The target was a small DUF4404 family protein from Pseudomonas. The site lay mostly on its helices, with part of an adjoining loop, and the binder was a nanobody. Everything said here about binding comes from a prediction of the interface, with structures and outcomes alike computed rather than measured.

Target sequence: MPDREKLKQQADIVSKQLEEHPDLPLEKRQALEKLVADLNFQLQMEPGAQSPSIADDFNKAAIEFESSHPGLAGAFRNIVTTLGSMGI

Starting nanobody: QGQLVESGGGLVQPGGSLRLSCADAGSTSSFAFEGWYRQAPGKERELVAKIYVDGTIDYADFVKGRFTISRDNAKSTLYLQMNSLKPEDTAMYYCAKITRLSMSDWGAYWGQGTRVTVSA

Structure prediction before any mutation:
Amino acid sequence: MPDREKLKQQADIVSKQLEEHPDLPLEKRQALEKLVADLNFQLQMEPGAQSPSIADDFNKAAIEFESSHPGLAGAFRNIVTTLGSMGI
Amino acid sequence: QGQLVESGGGLVQPGGSLRLSCADAGSTSSFAFEGWYRQAPGKERELVAKIYVDGTIDYADFVKGRFTISRDNAKSTLYLQMNSLKPEDTAMYYCAKITRLSMSDWGAYWGQGTRVTVSA
Repeated sequence: MPDREKLKQQADIVSKQLEEHPDLPLEKRQALEKLVADLNFQLQMEPGAQSPSIADDFNKAAIEFESSHPGLAGAFRNIVTTLGSMGI
Repeated sequence: QGQLVESGGGLVQPGGSLRLSCADAGSTSSFAFEGWYRQAPGKERELVAKIYVDGTIDYADFVKGRFTISRDNAKSTLYLQMNSLKPEDTAMYYCAKITRLSMSDWGAYWGQGTRVTVSA
């Protein structure tokens, strides 16, 4: 299961980067924390269960943070790629 | 602990209403979100509604204003008010809760489900 292990590592990277950016406005931090929670819930579901829009939400976040937090945006893009390879 | 018990399912006619409850009998822990999922025969389990700890709510598109999720924090109980029920809503309804156990570890908890049948 390399894709699920990779996705778990990528989720942990995002969590760490959120801790490293105390400058994020509260509302943006809360929105990203919801995405991390959704991703971790997806990791616990069977592969065939559908979780609509999680990949789209991470893609929107990558676009939003591309200029201000490029490392975080890169982490979001990696998650989108891994979700795509899992058929999500 | 962290045991979830659904109730309130039953048989109703199209257009009817039901209120589902999900009690978390032993929980004092915080959660990231909790929600309702459903599974019809031969289909995959799908989101109905979820509510995050900050009160933000997401509904599946098929709900279209017919269902309302709510939480009574004092009772540690999650509700789903279902109005204008259709035969398509026939399914087992499950509540779920996700919580962060540690920096890298998450727990997802599911109830046993409660059956909703909508038939003419």

Residues are numbered sequentially along each chain, not by an antibody scheme. Each mutant was built on and compared with the parent sequence, meaning the best design up to that point.

D54W, in the nanobody's CDR2, sent computed binding sharply down. The aspartate had formed a salt bridge with target K34, and with tryptophan the nanobody could not be placed reliably. Trading a negative charge for a bulky neutral ring probably removed an anchor.

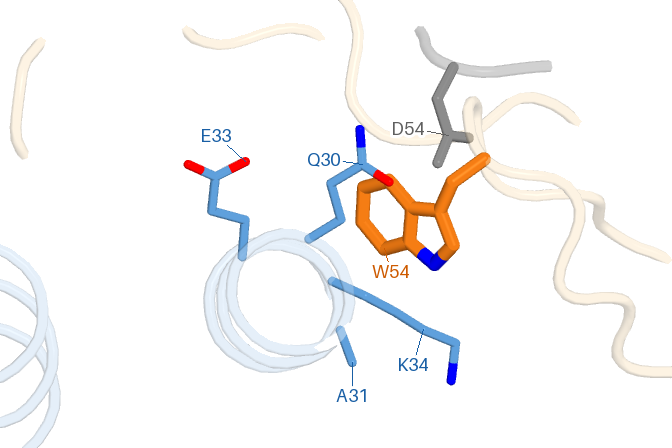
D54W near target Q30, A31, E33 and K34, with the old side chain in gray, the new one in orange and target residues in blue. Here and below, any dashes link polar atoms that lie close in one sampled model; the text goes by what most predictions agree on, which may be fewer bonds.

E34M+M103L was predicted to stabilize the complex, and this mutant became the parent sequence. Binder position 34, in CDR1, had no consistent target contact before or after. In CDR3, M103 had only grazed target D12 and E19, whereas leucine settled against E19, although binder W106 lost contact with target V36. Better packing by leucine is plausible, but neither mutation was tested alone.

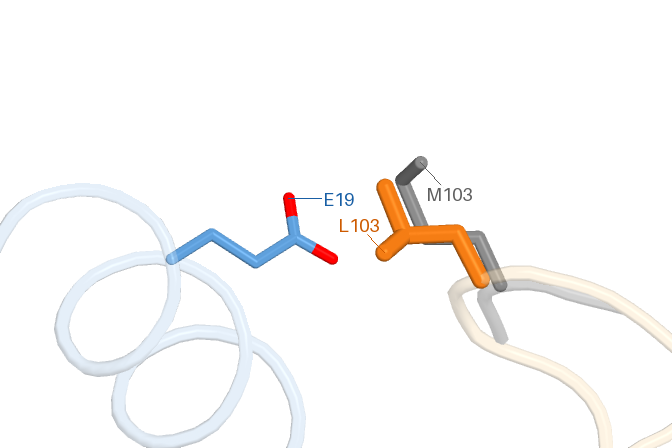
M103L beside target E19.

With Y52W in CDR2, predicted affinity was much lower. Tyrosine had rested against target K34 and D38 and hydrogen-bonded to D38. Tryptophan touched both and reached target A37, but the hydrogen bond was gone. Binder F33 also lost its contacts with A37 and D38, suggesting that the larger ring crowded its neighbour.

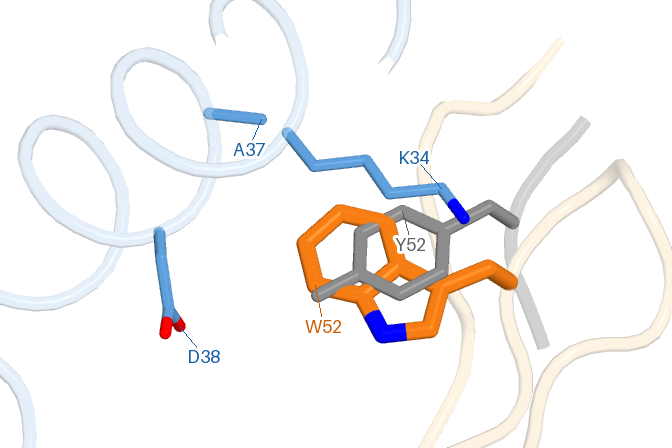
Y52W with target K34, A37 and D38.

K50R, also in CDR2, was predicted to be severely damaging. Lysine had made a salt bridge with target D38, and the arginine mutant had no dependable binding arrangement. Both are positive, so the shape of the charged group seemed to matter too.

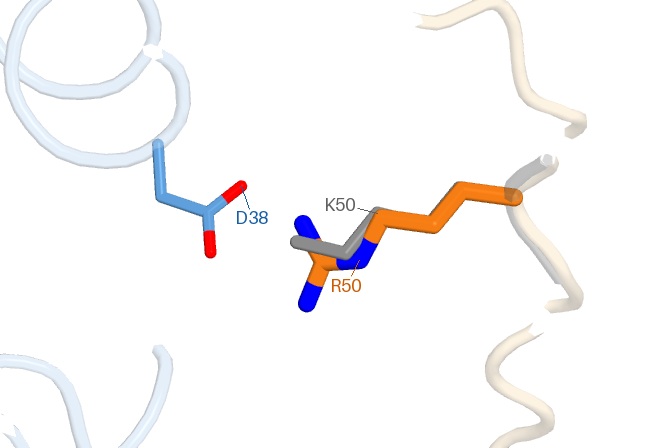
K50R beside target D38, with the mutant laid onto the earlier design's pose.

F33V, in CDR1, was expected to hurt badly. Phenylalanine had lain across target A37, D38 and F41, and no convincing complex emerged with valine. Its short, branched side chain probably could not span that patch.

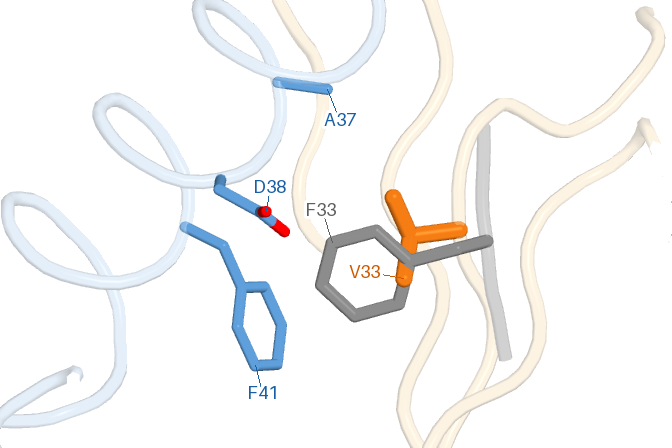
F33V with target A37, D38 and F41.

Computed binding went down with the CDR3 pair L103T+S104G. Threonine gave up leucine's contact with target E19, while glycine lost the backbone hydrogen bond to target K8 and merely brushed D12. Elsewhere, binder W110 gained contact with target M45, and binder W106 lost its hydrogen bond to target N40. Reduced packing or a floppier loop could each have contributed.

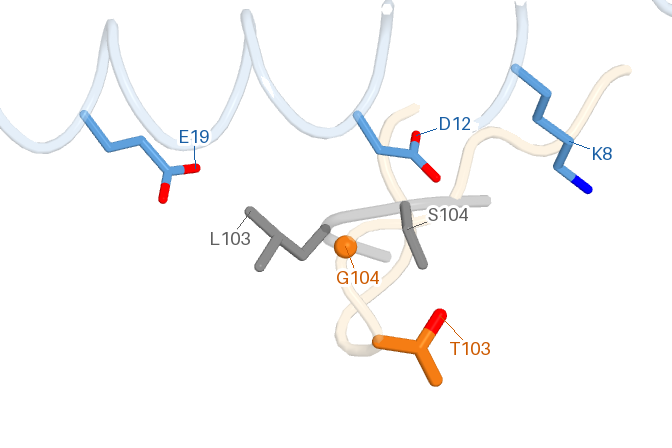
L103T+S104G with target K8, D12 and E19.

Y52F was predicted to destabilize the complex greatly, and its placement on the target was uncertain. Phenylalanine lacks only tyrosine's hydroxyl. Together with Y52W, this pointed to the hydrogen bond with target D38 as an important part of tyrosine's role.

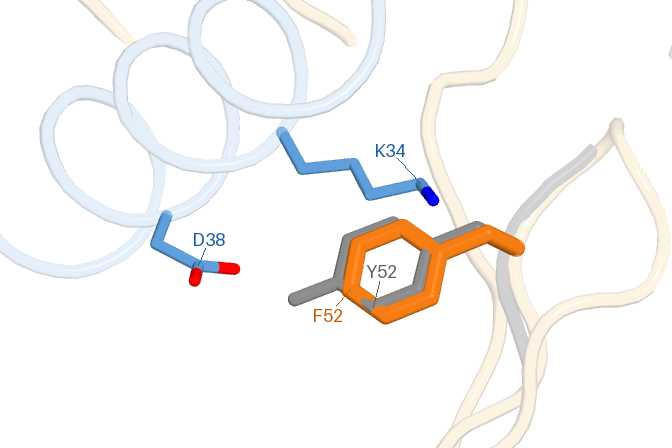
Y52F near target K34 and D38, with the mutant laid onto the earlier design's pose.

Adding a hydroxyl through F33Y left predicted affinity far lower. The ring still met target A37, D38 and F41, though binder R100 lost its hydrogen bond to target S15. Burying a polar group may have been costly, but the local contacts did not explain so large a drop.

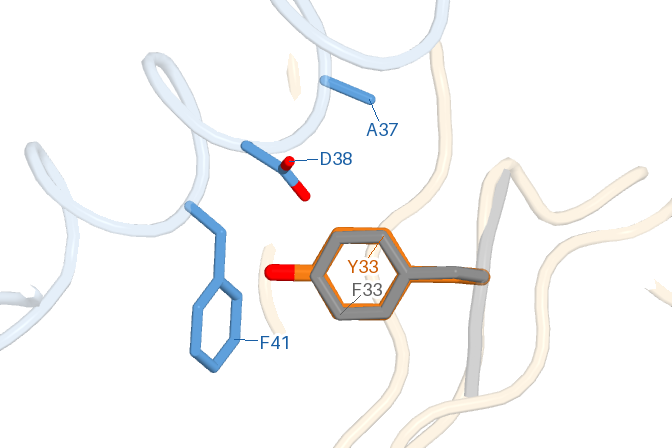
F33Y with target A37, D38 and F41.

S104W, in CDR3, drove computed binding steeply down. Tryptophan leaned on target S15 and K16, but the backbone hydrogen bond to target K8 disappeared, as did the hydrogen bonds from binder R100 to S15 and binder W106 to N40. Fitting in the big ring probably disturbed the loop.

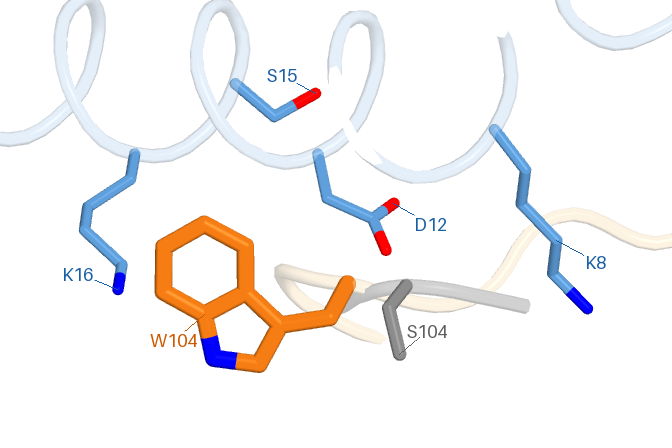
S104W among target K8, D12, S15 and K16.

A32P+K50R was predicted to be highly damaging. In CDR1, proline lost alanine's faint contact with target A37. Arginine formed salt bridges with target D38 and E46 and touched F41, but the nanobody shifted. Binder Y37 left F41 for E46 and binder Y52 reached A37, while binder F33 and E44 lost target D38 and G48, respectively. As with K50R alone, arginine seemed a poor fit for the original arrangement.

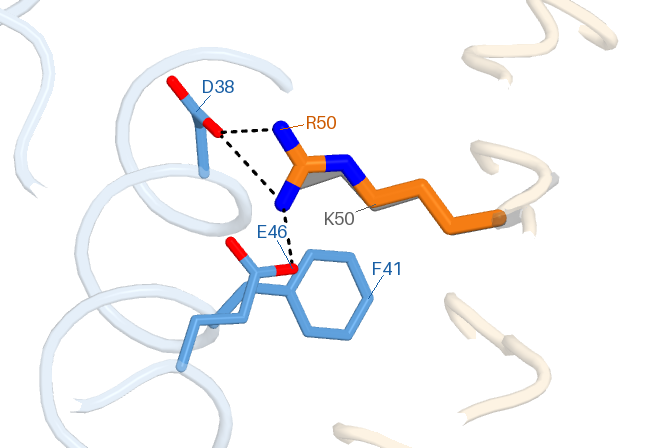
K50R with target D38, F41 and E46, with the old binder laid onto the new pose.

With S104L, predicted affinity was higher, and the mutation joined the parent sequence. Leucine kept the backbone hydrogen bond to target K8 and added packing against target D12 and K16, probably using the carbon portions of those charged side chains. Binder W106 regained target V36 but lost its hydrogen bond to N40, so losing that bond was unlikely to explain the earlier declines by itself.

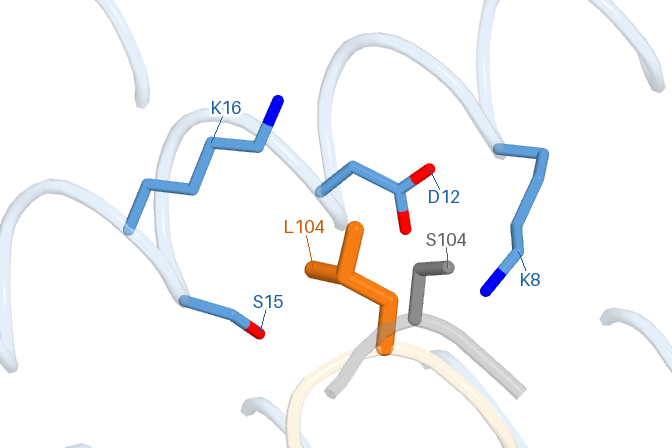
S104L among target K8, D12, S15 and K16.

The charge reversal D54K was expected to hurt severely. It replaced the salt bridge partner of target K34 with another lysine, and no trustworthy complex was modelled. Repulsion was likely, although D54W suggested that losing the acid could be enough.

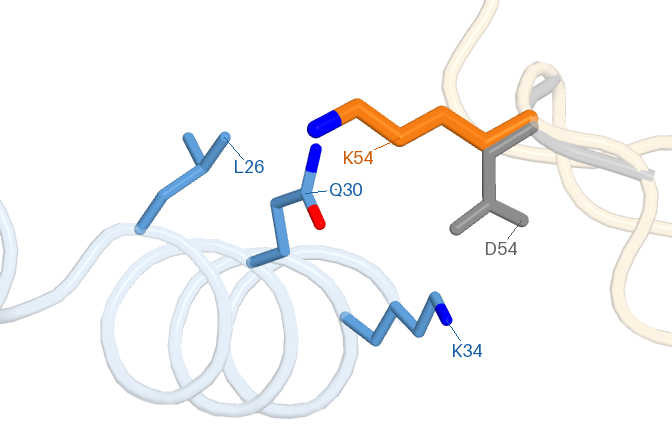
D54K near target L26, Q30 and K34, with the mutant laid onto the earlier design's pose.

G107T, in CDR3, was predicted to be advantageous and was carried into the parent sequence. Both glycine and threonine only skimmed target Q44, so the contacts did not explain the gain. Threonine may have steadied the loop by restricting its backbone.

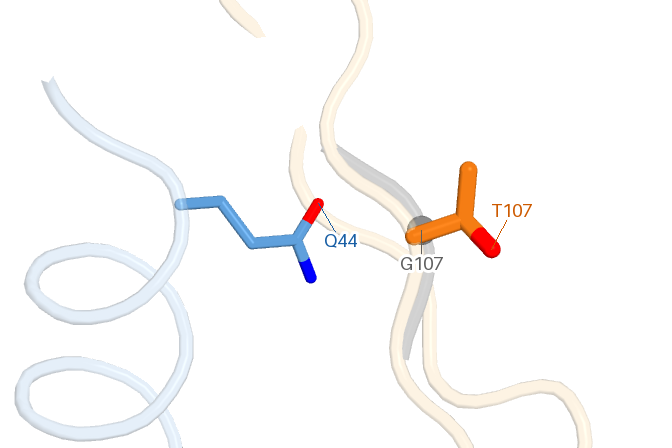
G107T beside target Q44.

For A96M+W106Q, computed binding fell a long way. In the parent's CDR3, A96 had sat against target F41, while W106 covered target V36, A37 and N40 and made a backbone hydrogen bond to Q44. The mutant could not be positioned with any certainty. Crowding by methionine, loss of the broad ring, or both could have been responsible.

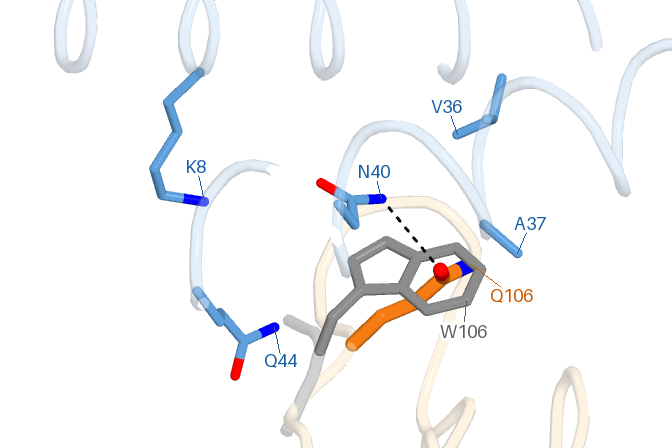
W106Q with target K8, V36, A37, N40 and Q44.

L104Q+W106V was predicted to destabilize the complex strongly, again leaving no reliable arrangement. It put a polar side chain where leucine had met target D12 and K16, and a small one where tryptophan had covered target V36, A37 and N40. Both mutants lacking W106 fared poorly, which hinted at its importance without isolating it.

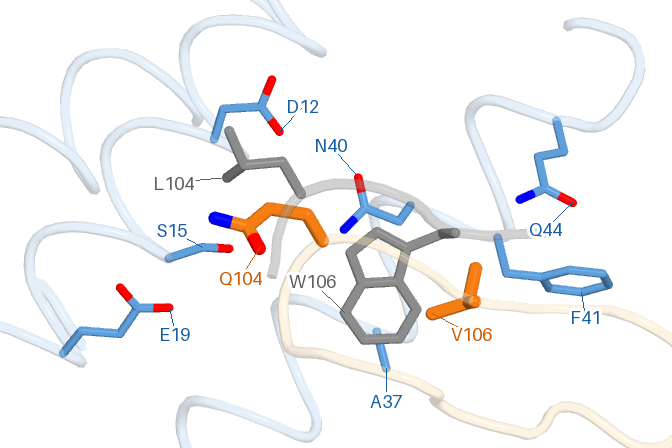
L104Q+W106V with target D12, S15, E19, A37, N40, F41 and Q44.

A96I gave a much lower predicted affinity. Isoleucine still touched target F41, and binder Y37 gained target M45, but binder I98 lost contact with target N40 and binder R100 lost its hydrogen bond to target S15. Extra bulk beside F41 may have pushed CDR3 out of place.

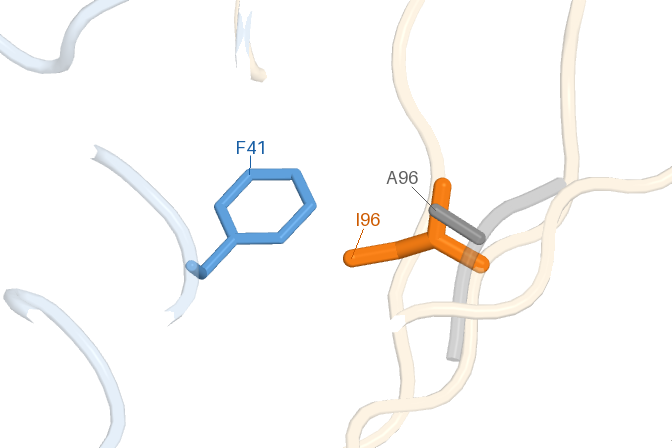
A96I beside target F41.

V53S, in CDR2, was predicted to be tolerated, with computed binding about unchanged. Neither side chain made a lasting contact with the target, and the parent sequence was kept.

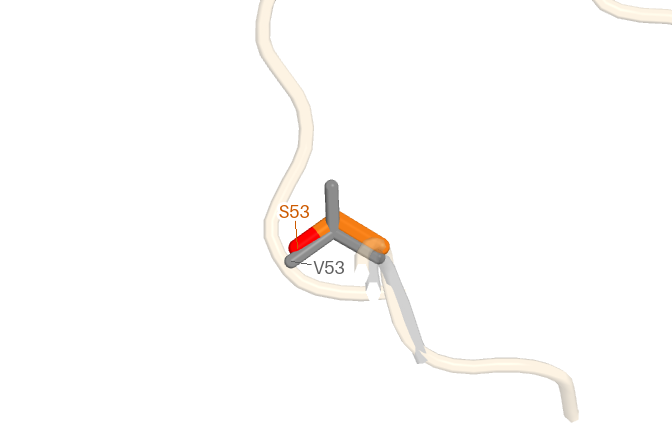
V53S, with no target residue close enough to be drawn.

The best design overall carried E34M+M103L+S104L+G107T. Its predicted affinity was far higher than that of the start, and its interface was modelled with confidence.

Final nanobody: QGQLVESGGGLVQPGGSLRLSCADAGSTSSFAFMGWYRQAPGKERELVAKIYVDGTIDYADFVKGRFTISRDNAKSTLYLQMNSLKPEDTAMYYCAKITRLSLLDWTAYWGQGTRVTVSA

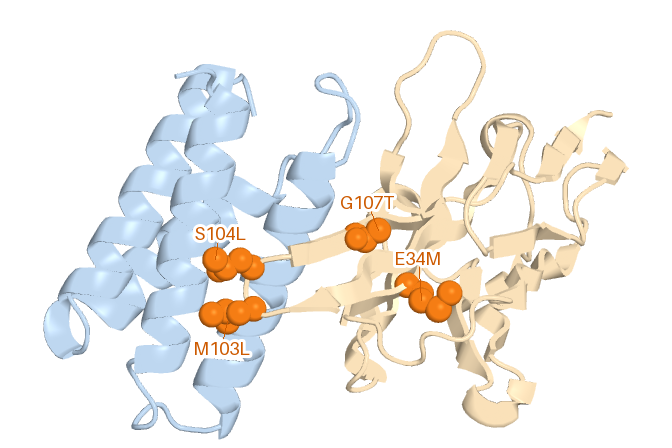
The whole final complex, with the target in pale blue, the binder in pale orange and side chains that differ from the start as orange spheres.

Against this target, the predictions favored a binder that surrounded target F41 with aromatic and nonpolar side chains: F33, A96, I98 and A108 from the loops, and Y37 and W110 from the framework. Nearby, they favored precise polar partners in CDR2, with binder K50 and Y52 engaging target D38 and binder D54 and T56 engaging target K34. In CDR3, the preferred combination was leucine at 103 against target S15 and E19, leucine at 104 against target D12 and K16 with its backbone bond to K8 intact, tryptophan at 106 across target V36, A37 and N40, and threonine at 107.

The predictions argued against removing the acid at binder position 54, adding bulk at 96 or putting a large ring at 104. They also disfavored the seemingly conservative swaps F33Y, K50R and Y52F, so at those positions a binder is expected to need the exact side chain, in shape as well as chemistry.